An antibody Fv against a Vibrio YiiD C-terminal domain

A tyrosine on a loop of this target lay where the antibody's VH and VL domains met, touched by both. The target was a YiiD C-terminal domain-containing protein from Vibrio, possibly just one domain of it. All structures and binding effects here were model predictions, not experimental findings.

Target: MNTEMHDHFPATKLLGFSCLKKNNSIYIDIPIEKNCNHNGSLFGGSSSMASITSGWIALNEVLKTHFKDTDYNIVIQKNEVIYTKPIYSDCQSITAINARSEIDKLVKSLHRFKKARITASSDIKENGITKCKSLSTYVVLLK

Starting design: VH: EVKLLESGGGLVKPGGSLKLSCTASGIKISKHIMSWVRQIPEKRLEWVASILVNGRTYYPDSVAGRFTISRDNVRNILYLQMSSLRSEDTALYYCARGHGFDYWGQGTLVTVSS VL: DIVMTQAAFSNPVTLGTSASISCRSTKSVGPNDYDNDIYWYLQKPGQSPQLLIYQNYYLFSGVPNRFSSSGSGTDFTLRISRVEAEDVGVYYCAQYYGNKWTFGGGTKLEIK

Numbering is sequential along each chain. Binder residues carry VH or VL, and the rest belong to the target.

That tyrosine, Y88, shared its loop with K85 and P86. Nearby lay a loop bearing C36, H38, N39 and G40, with helical I32 and E33 on the VH side and strand residues I129 and K131 on the VL side. Each variant was built on the working design, the best so far, and compared with it.

With VH V53H + VL Y34I + VL Q55L, predicted affinity fell sharply. VH V53 had packed on I32 and E33, VL Y34 had lain along Y83 through P86, and VL Q55 had hydrogen-bonded to K131 and the P86 backbone. A leucine side chain cannot make those bonds, but the variant had no reliable pose, and no single substitution could be blamed.

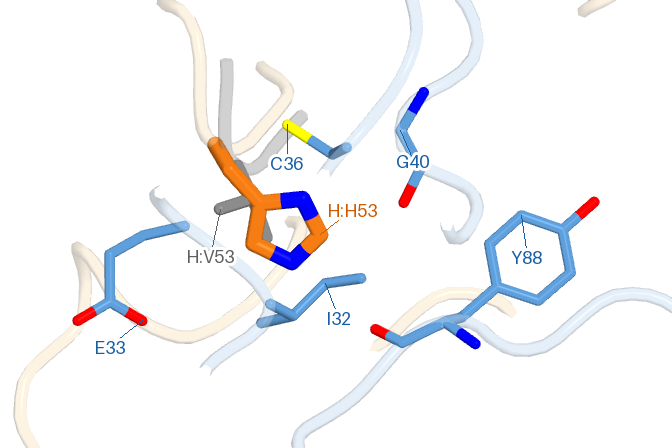
VH V53H near I32, E33, C36, G40 and Y88, with the old side chain gray, the new one orange and target residues blue. Each close-up shows one of several predicted models, with close polar atoms joined by dashes; a bond that most other predictions lack is treated as absent in the text.

VL Y34D alone greatly weakened predicted binding and left the pose uncertain. A short acid probably could not replace the ring's packing along Y83 through P86, and it may have crowded negative charge beside VL D35 and VL D37.

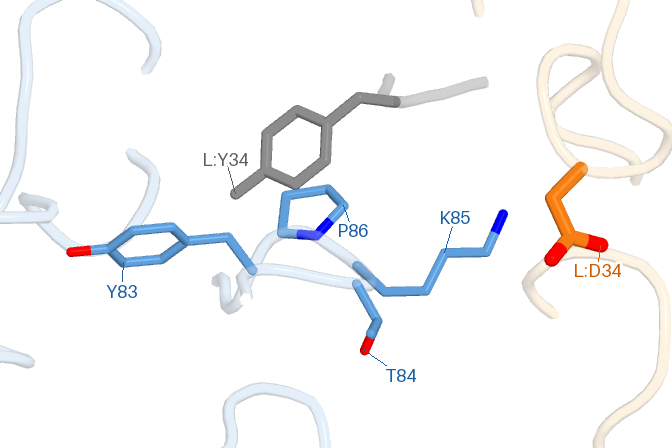
VL Y34D, overlaid on the earlier pose, beside Y83, T84, K85 and P86.

Per the model, VL Y54H + VL Y57E probably enhanced recognition. Framework residue VL Y54 had packed on I129, whereas the histidine only grazed I129 and K131. The glutamate, replacing a tyrosine with no lasting contact, brushed K85. Meanwhile VL Q55 settled against K85, and VL Y58 against K85 and K131. An acid near lysine and closer CDR-L2 packing may both have helped. The pair entered the working design.

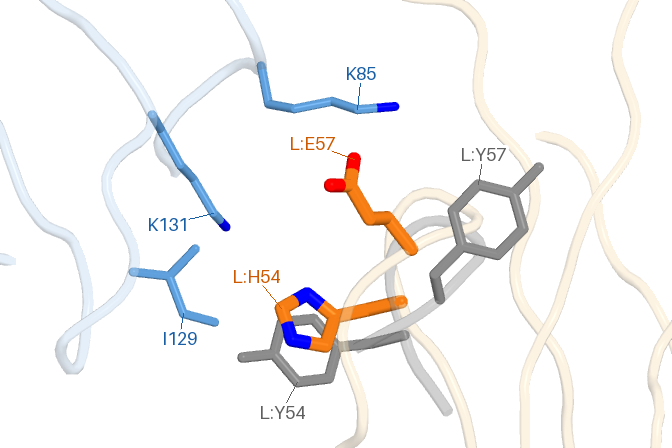
VL Y54H + VL Y57E near K85, I129 and K131.

For VH S30R, the model's call was no real difference. Arginine formed a salt bridge with E33 where the CDR-H1 serine had made no regular contact, but VH N54 lost its packing on C36. Exposed charge pairs often gain little over contact with water, which might explain the tie. Serine stayed.

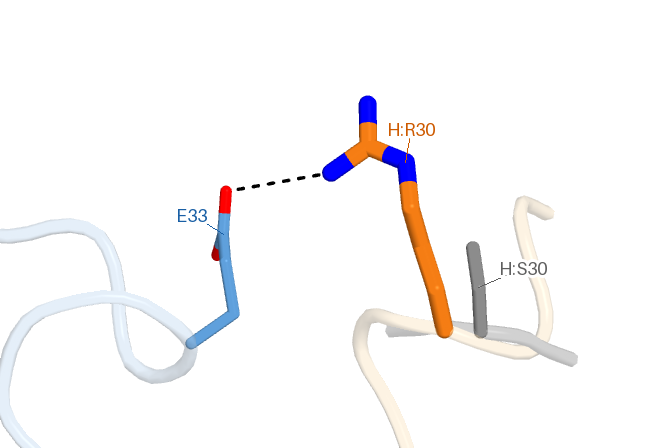
VH S30R beside E33.

VH V53I + VL H54Q was likely on par with the working design and was not kept. Isoleucine packed on E33 as valine had, and glutamine gave up only the histidine's faint touch on I129 and K131.

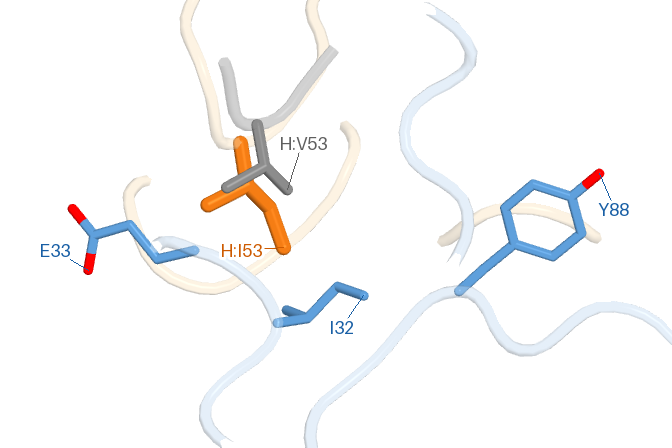
VH V53I near I32, E33 and Y88.

When the binder carried VH R56L + VL Y34L + VL Y58R, its expected affinity dropped steeply, and no convincing pose emerged. VH R56 had hydrogen-bonded to H38, and VL Y34 had packed on Y83, K85 and P86. VL Y58 had rested against K85, I129 and K131, where arginine might meet repulsion. Any of these changes could have contributed.

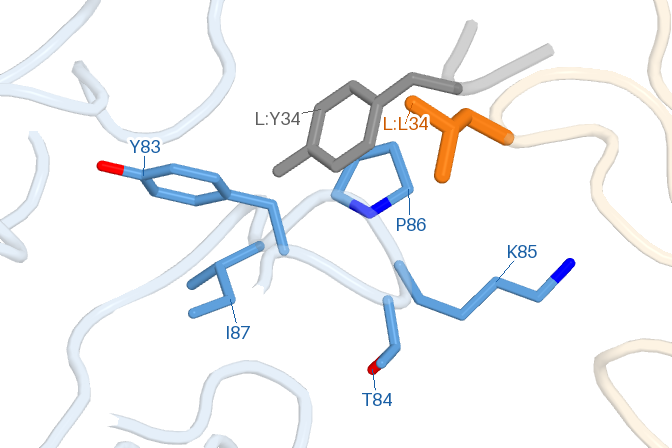
VL Y34L beside Y83, T84, K85, P86 and I87.

VH I33T improved predicted binding and was carried forward. The CDR-H1 isoleucine had packed on Y88, while the smaller, polar threonine made no steady contact. VH K31 regained a salt bridge with D90, but the tied VH S30R variant had that too, so the contacts did not readily explain the gain.

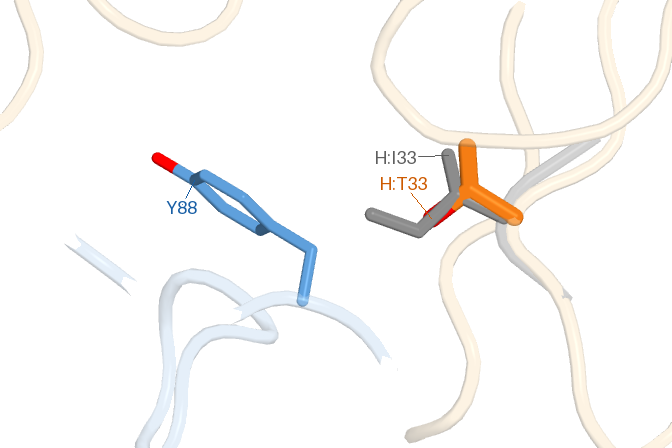
VH I33T beside Y88.

According to the model, VL Y34R + VL Y58I probably left recognition intact. Arginine traded the tyrosine's packing for a hydrogen bond to the Y83 backbone, and isoleucine kept contact with K85 and I129 but not K131. K85 switched salt-bridge partners from VL D37 to VL E57. Neither ring seemed indispensable, though the working design retained both.

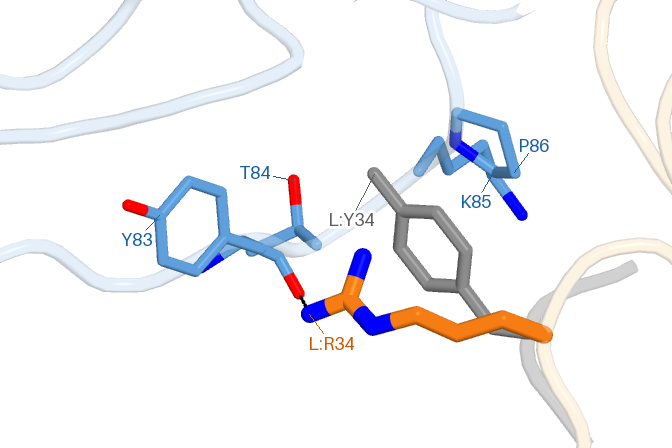
VL Y34R beside Y83, T84, K85 and P86.

The computed verdict on VH K28T + VH Y58W + VL N99T was better. Neither residue at VH 28 held on to the target. In CDR-H2, tyrosine had only skimmed H38, whereas the larger tryptophan packed on it and hydrogen-bonded to its backbone. In CDR-L3, threonine packed on N39 in place of asparagine's hydrogen bond.

Elsewhere, VL Y96 bonded to the N39 backbone, VL D37 bonded to Y88, and VL E57 paired with K85, while VH K31 lost its salt bridges. A closer grip on H38 and N39 plausibly outweighed that loss. All three substitutions were kept, their separate effects unknown.

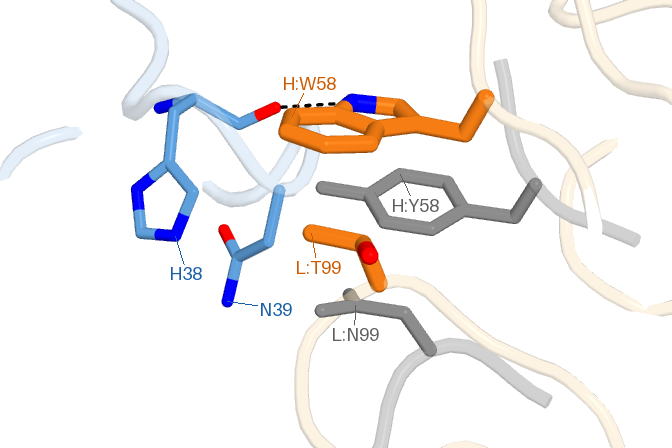
VL N99T + VH Y58W beside H38 and N39.

VH H99F + VL Q55Y + VL G98S likely made a far poorer binder. Phenylalanine packed on Y88 as histidine had, and serine lost glycine's light contact with N39. Tyrosine packed on I129 and K131 and kept a hydrogen bond to K131, but dropped glutamine's bonds to K85 and P86. The pose shifted, pulling VH W58 off H38, which may have added to the cost.

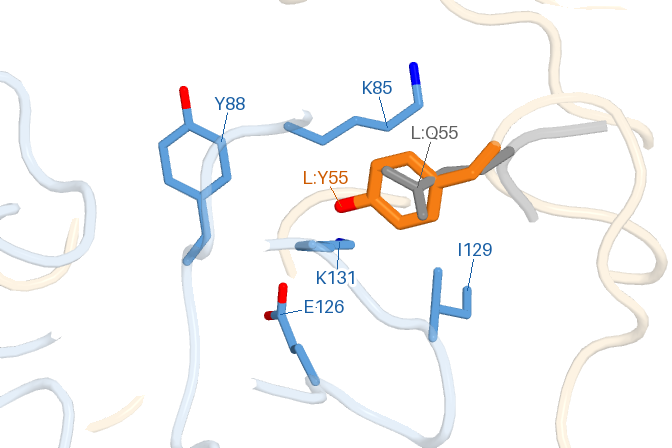
VL Q55Y near K85, Y88, E126, I129 and K131, with the old binder overlaid on the new pose.

Given VL Y34I + VL Y39S + VL H54E, the binder's modelled affinity fell. Isoleucine packed on K85 and P86, where VL Y34 had by now lost steady contact. Serine and glutamate gave up light touches on Y88 and I129, respectively. The loss of VL D37's bond to Y88 and VL Y96's packing on N39 perhaps mattered more.

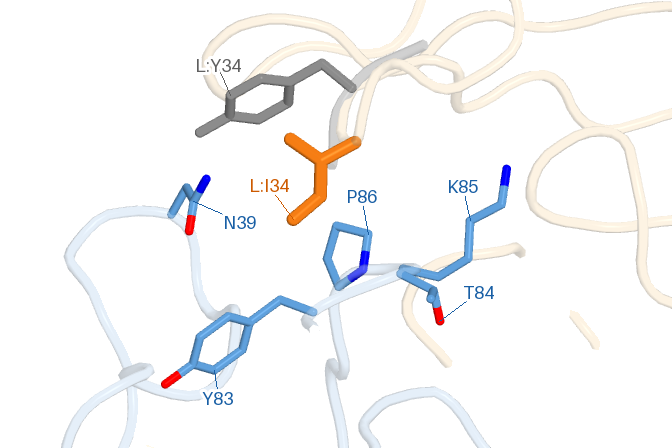
VL Y34I near N39, Y83, T84, K85 and P86.

VH H99F + VL Y58A severely weakened predicted binding, leaving no dependable pose. Phenylalanine removed the polar ring nitrogens beside Y88, and alanine was probably too small to cover K85 and I129 as tyrosine or isoleucine had. Either could have been responsible.

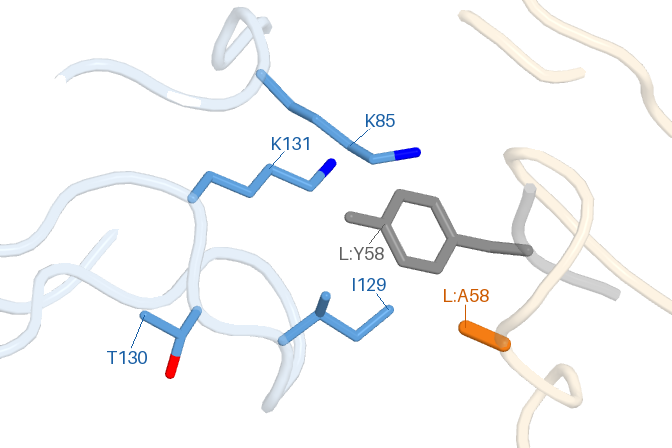
VL Y58A near K85, I129, T130 and K131.

In the model, VH H99Y alone probably impaired recognition. Tyrosine kept histidine's packing on Y88, added packing on G40 and hydrogen-bonded to the backbone of N39 and G40. These extra contacts did not explain the decline, although every variant with a larger ring at this CDR-H3 position fared worse, suggesting that histidine fitted better.

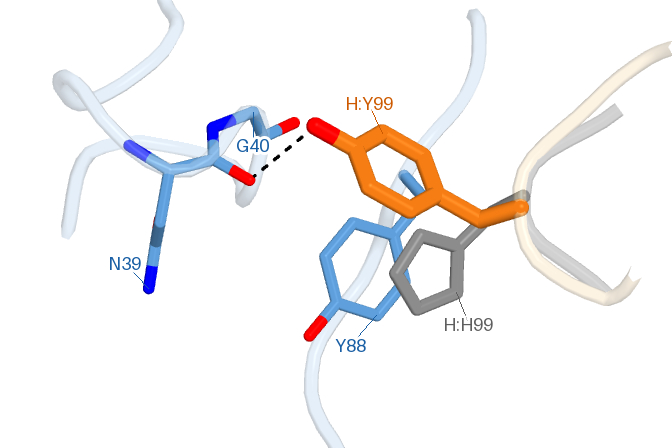
VH H99Y beside N39, G40 and Y88.

VH V53Y + VH R56N + VL D37W drew a prediction of much worse. Tyrosine extended valine's contacts to C36, G40 and Y88, and asparagine bonded to the H38 backbone where arginine had scarcely touched. Tryptophan packed on K85 and P86 but sacrificed aspartate's bond to Y88. VH W58 and VL Y96 lost their backbone bonds too, so the added bulk may have unseated established contacts.

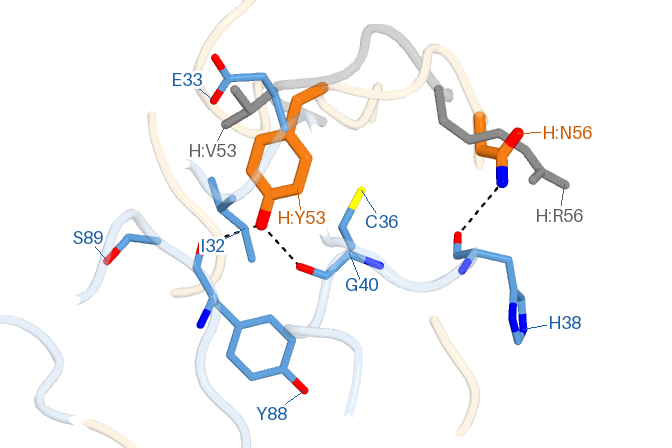
VH V53Y + VH R56N near I32, E33, C36, H38, G40, Y88 and S89.

VH L52M + VL Y96V was likely a much poorer binder than the working design. Methionine packed on G40, which leucine had only grazed. Valine, lacking tyrosine's reach and hydroxyl, lost the packing on N39 and Y88 and the bond to the N39 backbone. VH W58 and VL D37 also lost their hydrogen bonds. The missing ring was a plausible cause, though it was not tested alone.

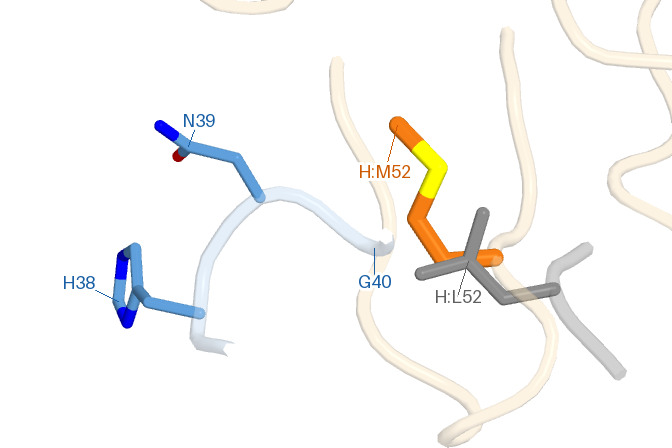
VH L52M beside H38, N39 and G40.

The best design overall combined VH K28T + VH I33T + VH Y58W with VL Y54H + VL Y57E + VL N99T. Its predicted binding was far better than the starting design's, with moderate confidence in the interface.

Final design: VH: EVKLLESGGGLVKPGGSLKLSCTASGITISKHTMSWVRQIPEKRLEWVASILVNGRTWYPDSVAGRFTISRDNVRNILYLQMSSLRSEDTALYYCARGHGFDYWGQGTLVTVSS VL: DIVMTQAAFSNPVTLGTSASISCRSTKSVGPNDYDNDIYWYLQKPGQSPQLLIHQNEYLFSGVPNRFSSSGSGTDFTLRISRVEAEDVGVYYCAQYYGTKWTFGGGTKLEIK

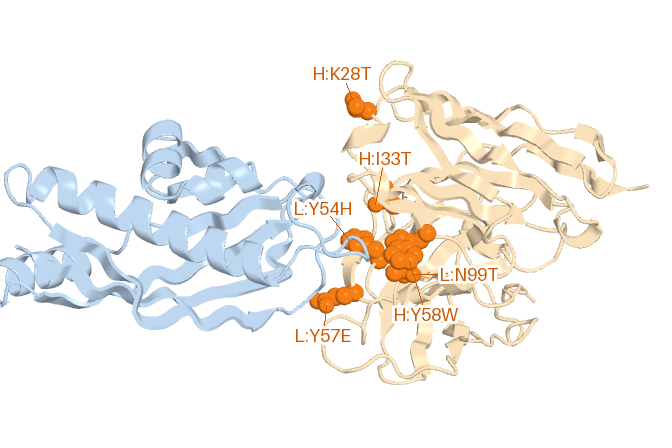
The final complex, with the target pale blue, the binder pale orange and side chains changed from the start as orange spheres.

Around Y88, the predictions favored histidine at VH 99, a hydrogen-bonding aspartate at VL 37, and threonine over isoleucine at VH 33. Against H38 and N39, the preferred design used aromatics that also bond to backbone, VH W58 and VL Y96, supported by VL T99. The surface around K85, I129 and K131 suited a polar glutamine at VL 55, an acid at VL 57 and a sizeable packing residue at VL 58. Beside E33, valine or isoleucine at VH 53 sufficed, with VH N54 against C36.

The predictions argued against aspartate at VL 34 and larger rings at VH 99. Less certainly, since those substitutions came in groups, they disfavored shrinking VL Y58 to alanine or VL Y96 to valine, replacing VL Q55, and adding bulk at the expense of the hydrogen bonds to H38, N39 and Y88.